The target is a C-type lectin domain-containing protein from Cyprinodontoidei.

Target sequence: MAAGLVFTLVLGLSFGLWDGADAGCQLRAPTKLDCPAGWSWFERRCFVFVRYKKSWAAAEKYCLSLDSHLASYHSAEEYKFIRNLVHQATGKHTETWIGGYDSAQERTWFWSDGSKFMVTNWGPGEPNNGRGIEDCMDINIKGQDNVNDDDCAKKLPFICVIPV

Starting binder sequence: GEEEEEMYEEMLEEYDEMLVEYEDAELDEEDYEEIYEAMREIVIFLKENHLTKHLKWFIKRVKAYFSDDPEALKKMEPKIKELEKLL

In silico complex, binder last:
Amino acid sequence: MAAGLVFTLVLGLSFGLWDGADAGCQLRAPTKLDCPAGWSWFERRCFVFVRYKKSWAAAEKYCLSLDSHLASYHSAEEYKFIRNLVHQATGKHTETWIGGYDSAQERTWFWSDGSKFMVTNWGPGEPNNGRGIEDCMDINIKGQDNVNDDDCAKKLPFICVIPV
Amino acid sequence: GEEEEEMYEEMLEEYDEMLVEYEDAELDEEDYEEIYEAMREIVIFLKENHLTKHLKWFIKRVKAYFSDDPEALKKMEPKIKELEKLL
């Protein structure tokens, strides 16, 4: 009796009989090799720290020119990665713009890349009532391990992300 | 290969450091020429080392730097077009 015929079904029945050479860029999962030079890979997204100091809007325009957005994060791990990216680039926890804003409606926060906003690590007393002038999100105010709202006209370095 | 990729990343770092020095300055024609020559050096390096995928990203990077300054972008536009002809 051939009871030893264990057909371990290959769960790798992929939809792609593909060589990756055709139009496959849109059909295969990105890897760290798909990040542009100088960008850092984290969980299928590419991030870059930009040392030029710009207002929040100018920073978003910079990122948009790179087919990217100011960075969003969607987990504590991704937030920690972003914070470490800044530390690696500058040697300290430098105050830095990321993609959160509420300028369209006070207290209604959005990510500039359009992804779902679910931030829970606001600093003590944040977001405060900046009255239209504190409508933008940064990290590392005074080196603190949290996010804050700040005056969008403030010039800070920033992080771009290629959206998923 | 990998050696040329690392050289490109070092050239980008030097380029960024140069641009930081211009951050708060009113740029004159000599400044625009200096920036153009730095950009041209990188474009030539990328072409000579067959790093074609980086050319498009570098041109985007050049345009991104000036994206919030229409006057600077207007002055740089002819120089950027010259770089694009090298593609």

All structures here are computed, and calculation, rather than measurement, decides whether a mutation strengthens, weakens or maintains binding.

Round 1 introduces Y8W and D16Y into the binder's first helix, giving a far poorer predicted binder. In the starting design, Y8 rests against target A37, while D16 lies against target R51 and Y52 and hydrogen-bonds to the tyrosine. The variant cannot be placed reliably on the target. Added bulk or the missing carboxylate could be responsible, but the two effects cannot be separated.

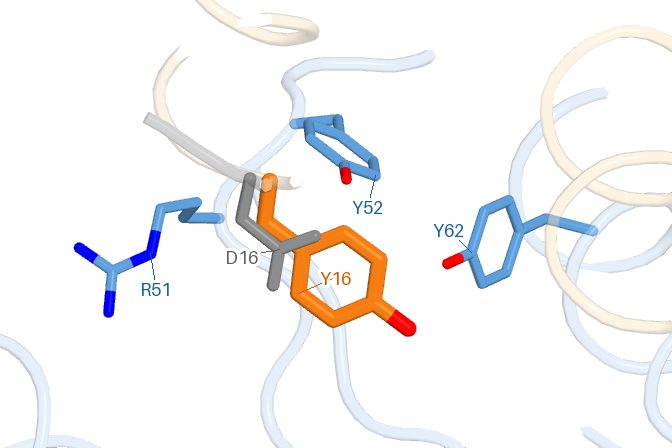
D16Y laid onto the earlier design's pose near target R51, Y52 and Y62, with the old side chain gray, the new one orange and target residues blue. Throughout, dashed lines are the polar contacts of just the one model drawn; a bond that most other predictions lack is treated as absent in the text.

Round 2 combines D16L with H54L, and the predicted loss is large. Binder H54, in the third helix, originally only grazes target A37, whereas D16 makes a hydrogen bond that a leucine side chain cannot. No dependable model of the complex emerges, and the starting design remains the running best.

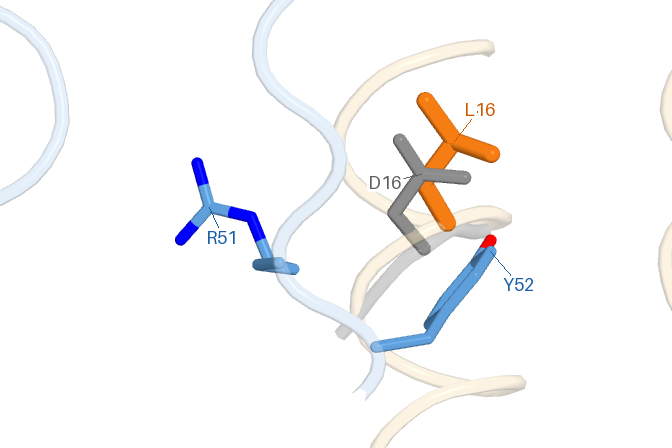
D16L laid onto the earlier design's pose, beside target R51 and Y52.

Round 3 tries V20L, which leaves predicted affinity about the same. Either side chain at this first-helix position sits against target R51 and Y52, suggesting room for a slightly larger aliphatic group. The binder shifts, and its D16 loses its packing against target Y52. Valine is retained.

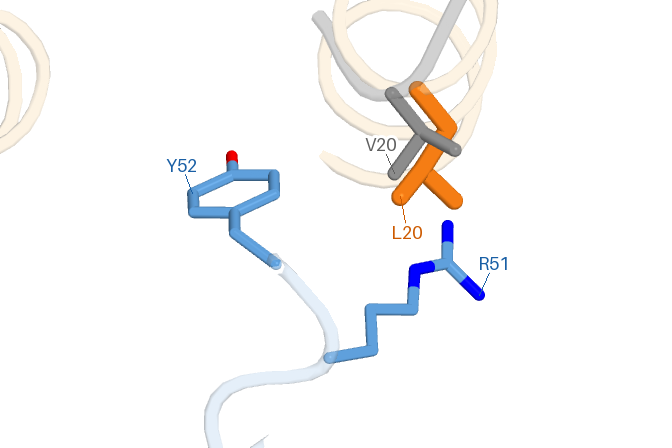
V20L beside target R51 and Y52.

Round 4 makes E5L and yields a better predicted binder. The glutamate, early in the first helix, has no consistent partner, while the leucine brushes target A37. The binder also repositions, and its E23 ceases to lean on target Y52. So light a new contact hardly explains the gain, which may owe something to the repositioning. E5L is carried forward.

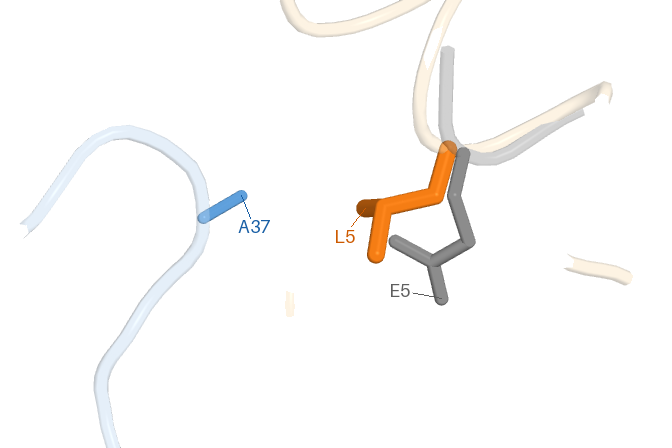
E5L near target A37.

Round 5 pairs E9D with A64R and is expected to reduce affinity sharply. In the running best, E9 hydrogen-bonds to the backbone of target G38, and A64, in the third helix, nestles against target Y62 and L66. The variant has no reliable bound arrangement and is dropped. Aspartate may be too short to reach the backbone, arginine may crowd the alanine's site, or both.

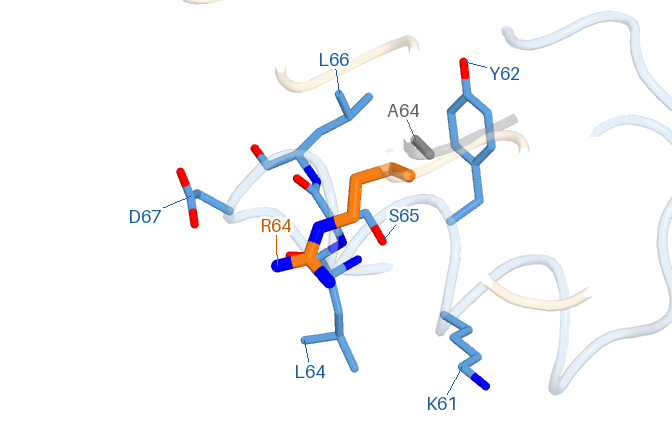
A64R among target K61, Y62, L64, S65, L66 and D67.

Round 6 tests D16L alone, with a large predicted loss. The aspartate touches target Y52 and hydrogen-bonds to it; with leucine, the binder's placement becomes uncertain. Since every replacement tried here accompanies a steep decline, a small hydrogen-bond acceptor probably suits this tyrosine better than extra nonpolar surface does. D16 stays.

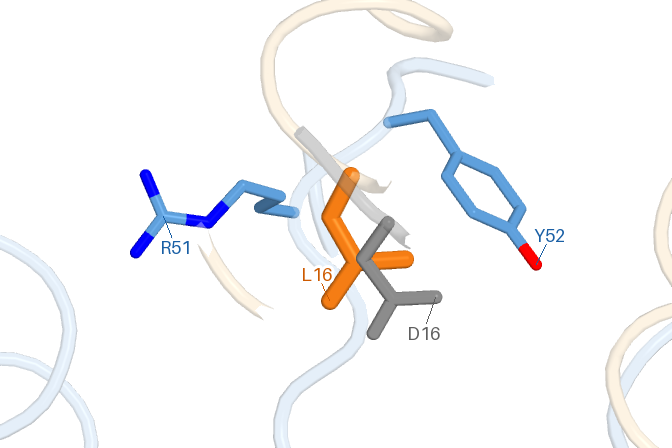
D16L beside target R51 and Y52.

Round 7 brings H54D, which is expected to enhance affinity. The histidine lies against target A37, but the smaller aspartate only skims it, and binder Y65 loses a backbone hydrogen bond to target K54. These diminished contacts do not account for the improvement. H54D joins E5L in the running best.

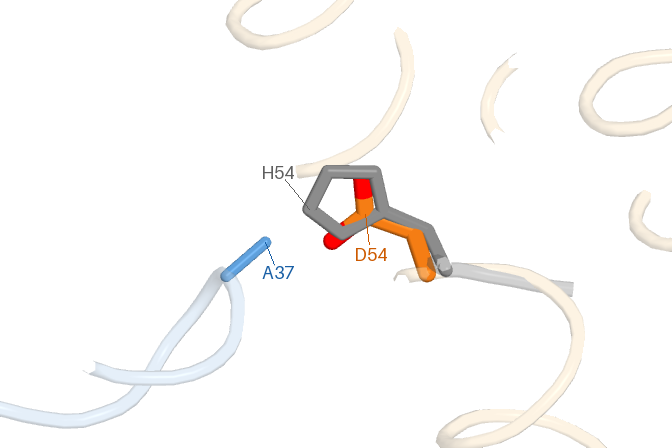
H54D near target A37.

In round 8, Y65N and D68I together make a much poorer predicted binder. Position 65, in the third helix, trades aromatic packing against target Y52 for a hydrogen bond to target Y62. In the following loop, isoleucine at 68 touches target K54 and A58 but cannot keep the aspartate's salt bridge to that lysine. Binder S67 also loses its backbone hydrogen bond to target K61. The new contacts appear to be poor substitutes, though neither mutation can be blamed alone, and both are discarded.

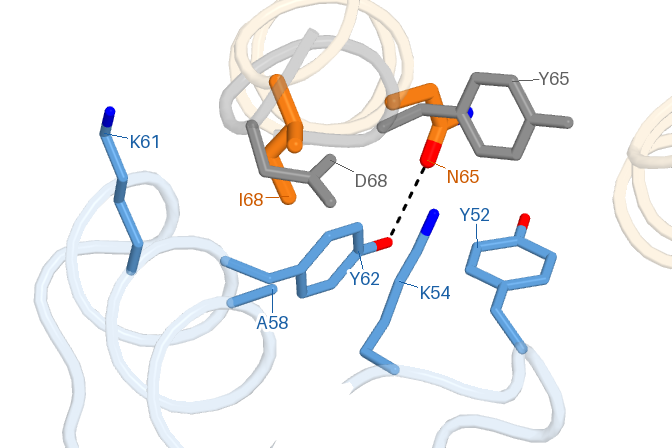
D68I and Y65N with target Y52, K54, A58, K61 and Y62.

Round 9 couples Y8G with A64V, and predicted affinity falls steeply. No trustworthy placement is found, so the running best stands. Glycine removes the side chain that meets target A37 and tends to destabilize helices, while branched valine may fit badly where alanine meets target Y62 and L66. Either could underlie the loss.

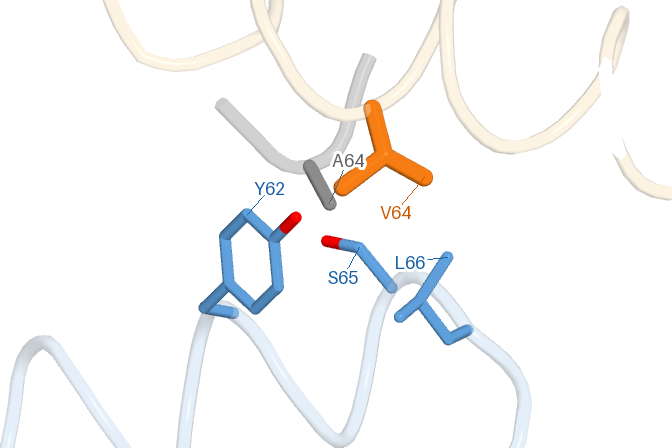
A64V beside target Y62, S65 and L66.

Round 10 tries Y8T, with essentially no predicted change. Threonine keeps the contact with target A37, binder L5 and L12 settle against the same alanine, and binder Y65 regains its backbone hydrogen bond to target K54. The aromatic ring at position 8 thus seems dispensable, but the mutation is not adopted.

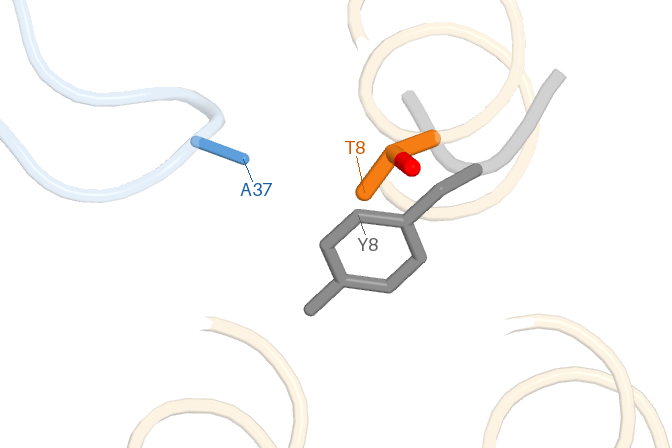
Y8T near target A37.

Round 11 introduces L19A and K60H, which are expected to reduce affinity greatly. In the running best, L19 in the first helix presses against target Y52, and K60 in the third forms a salt bridge with target D67. Alanine offers less hydrophobic surface, and histidine is shorter than lysine and mostly uncharged. The variant lacks a credible bound model and is set aside, with each mutation's share unresolved.

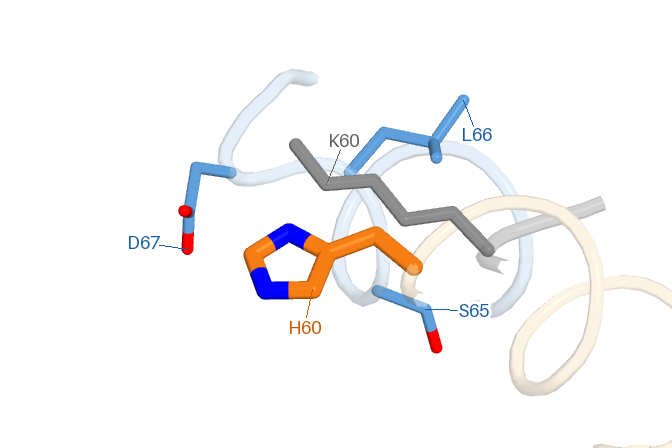
K60H beside target S65, L66 and D67.

Round 12 combines V20Y with D54W, for a large predicted loss. Tyrosine at 20 keeps the valine's contact with target R51 but loses that with Y52. Tryptophan at 54 lies against target P36 and A37, where aspartate scarcely reached the alanine. Bulk at either site may disturb the fit despite the added contact. Neither mutation is kept.

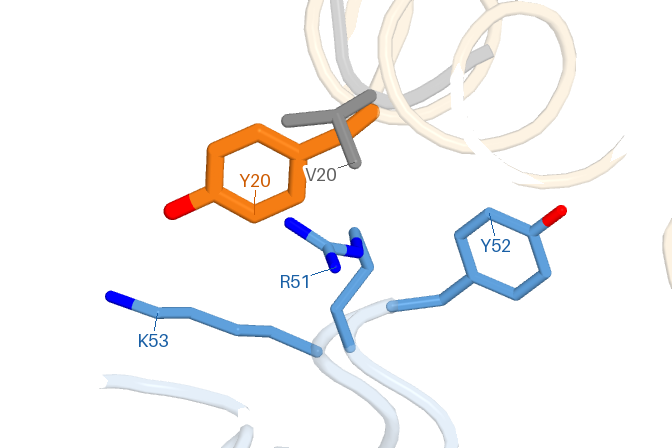
V20Y beside target R51, Y52 and K53.

Round 13 makes K53R and Y65F, producing a predicted gain. At binder position 53, in the third helix, lysine hydrogen-bonds to the backbone of target D34, whereas arginine engages the backbone of target L33 and C35. Its broad guanidinium group is well suited to spanning carbonyls. Phenylalanine at 65 preserves the packing against target Y52, suggesting that the hydroxyl is unnecessary. Neither mutation is tested alone, and both enter the running best.

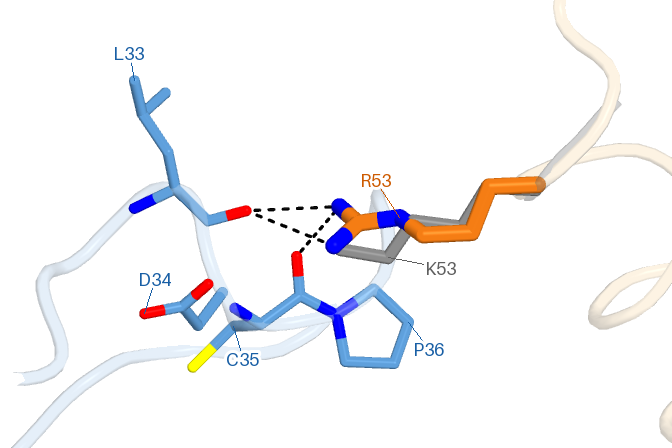
K53R alongside target L33, D34, C35 and P36.

Round 14 returns to V20L and gives a comparable predicted binder. Leucine again preserves the contacts with target R51 and Y52. Binder E17 gains a salt bridge to that arginine without evident benefit, and V20 stays.

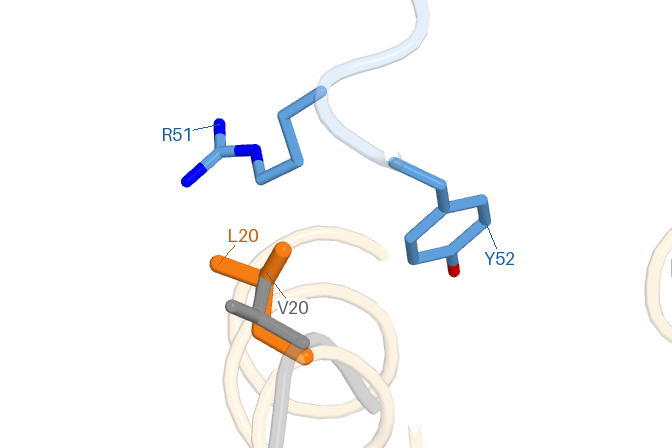
V20L with target R51 and Y52.

Round 15 tries R61K, which is expected to leave affinity roughly unchanged. From the third helix, the arginine lightly touches target A37, W39, V48, Y62 and L66, while lysine brushes only Y62 and L66. The other glancing contacts seem to matter little. The running best keeps arginine.

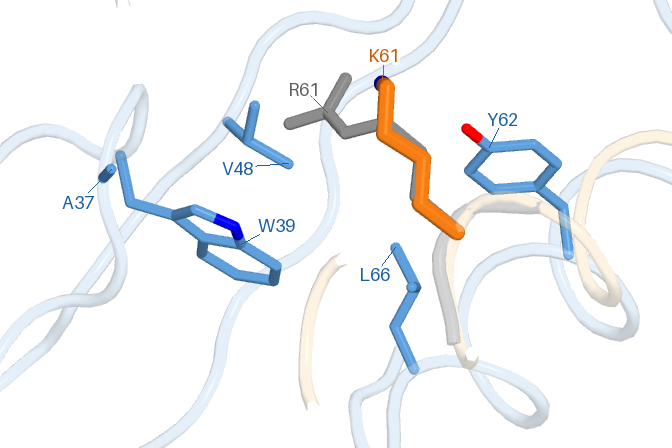
R61K among target A37, W39, V48, Y62 and L66.

In round 16, E17D is predicted to be about neutral. The first-helix glutamate just reaches target R51, and the aspartate forms a salt bridge with it. As in round 14, this pairing brings no clear advantage, perhaps because water competes for both charges. E17 is retained.

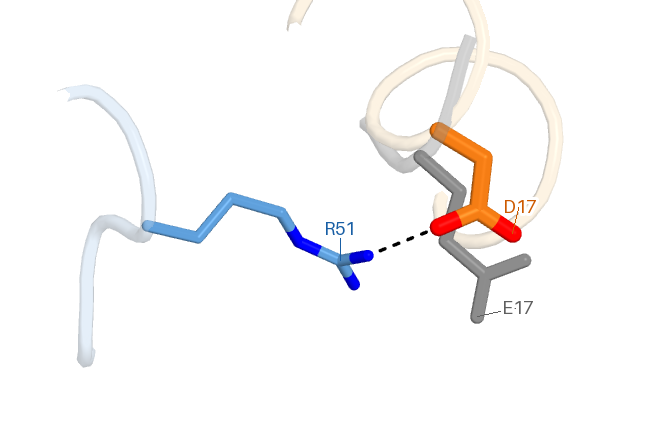
E17D beside target R51.

Round 17 makes R61L, and the result is a far poorer predicted binder. Leucine grazes target Y62 and L66, just as lysine did, and binder D16 gains a salt bridge to target R51, so the contacts do not explain the loss. Lysine's tolerance suggests that position 61 needs a positive charge or a long, flexible side chain with a polar tip. The mutation is rejected.

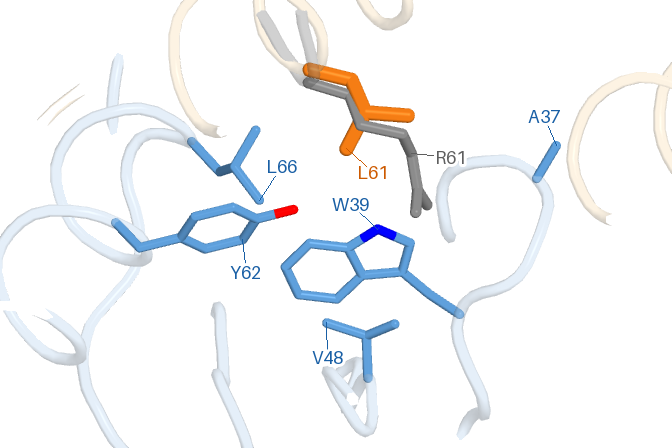
R61L among target A37, W39, V48, Y62 and L66.

The best design overall comes from round 13 and carries E5L, K53R, H54D and Y65F. It is a far better predicted binder than the starting design, and its interface is modelled with confidence.

Final binder sequence: GEEELEMYEEMLEEYDEMLVEYEDAELDEEDYEEIYEAMREIVIFLKENHLTRDLKWFIKRVKAFFSDDPEALKKMEPKIKELEKLL

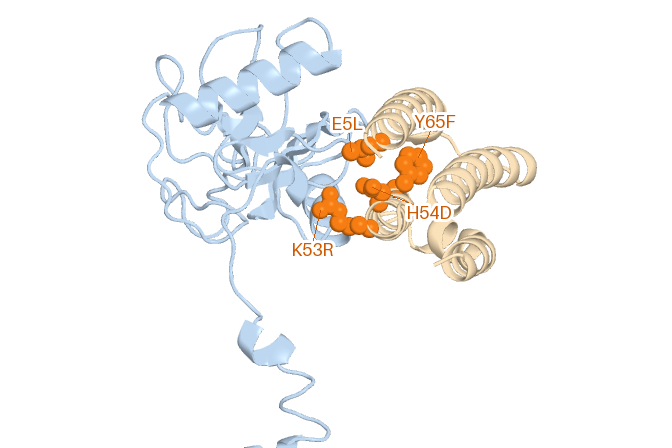
The whole final complex, with the target pale blue, the binder pale orange and side chains that differ from the start shown as orange spheres.

The predictions favor a binder that engages this target mainly through its first and third helices and surrounds target Y52. Binder D16 supplies a hydrogen bond to that tyrosine, while L19, a modest aliphatic residue at 20, E23 and an aromatic ring at 65 lie against it. Binder A64 fits against target Y62 and L66, and binder W57 spans target P36 and L66, although the tryptophan is never varied. Tyrosine and threonine serve about equally at binder position 8, against target A37.

Polar contacts complete the modelled interface, though their individual contributions are not isolated. Binder E9 and E23 hydrogen-bond to the target backbone at G38 and K53 respectively, and binder R53 does so at L33 and C35. Binder D24, K60 and D68 form salt bridges with target K155, D67 and K54, in that order. Among the lightly touching binder positions, the predictions favor leucine at 5, aspartate at 54 and arginine or lysine at 61.

The clearest things to avoid are leucine at binder position 16 or 61. Paired mutations also caution, less firmly, against enlarging A64, placing bulky aromatics at 20 or 54, stripping the side chains at 8, 19 or 65, and removing the charges at 60 or 68. Extra salt bridges to target R51 bring no evident predicted gain.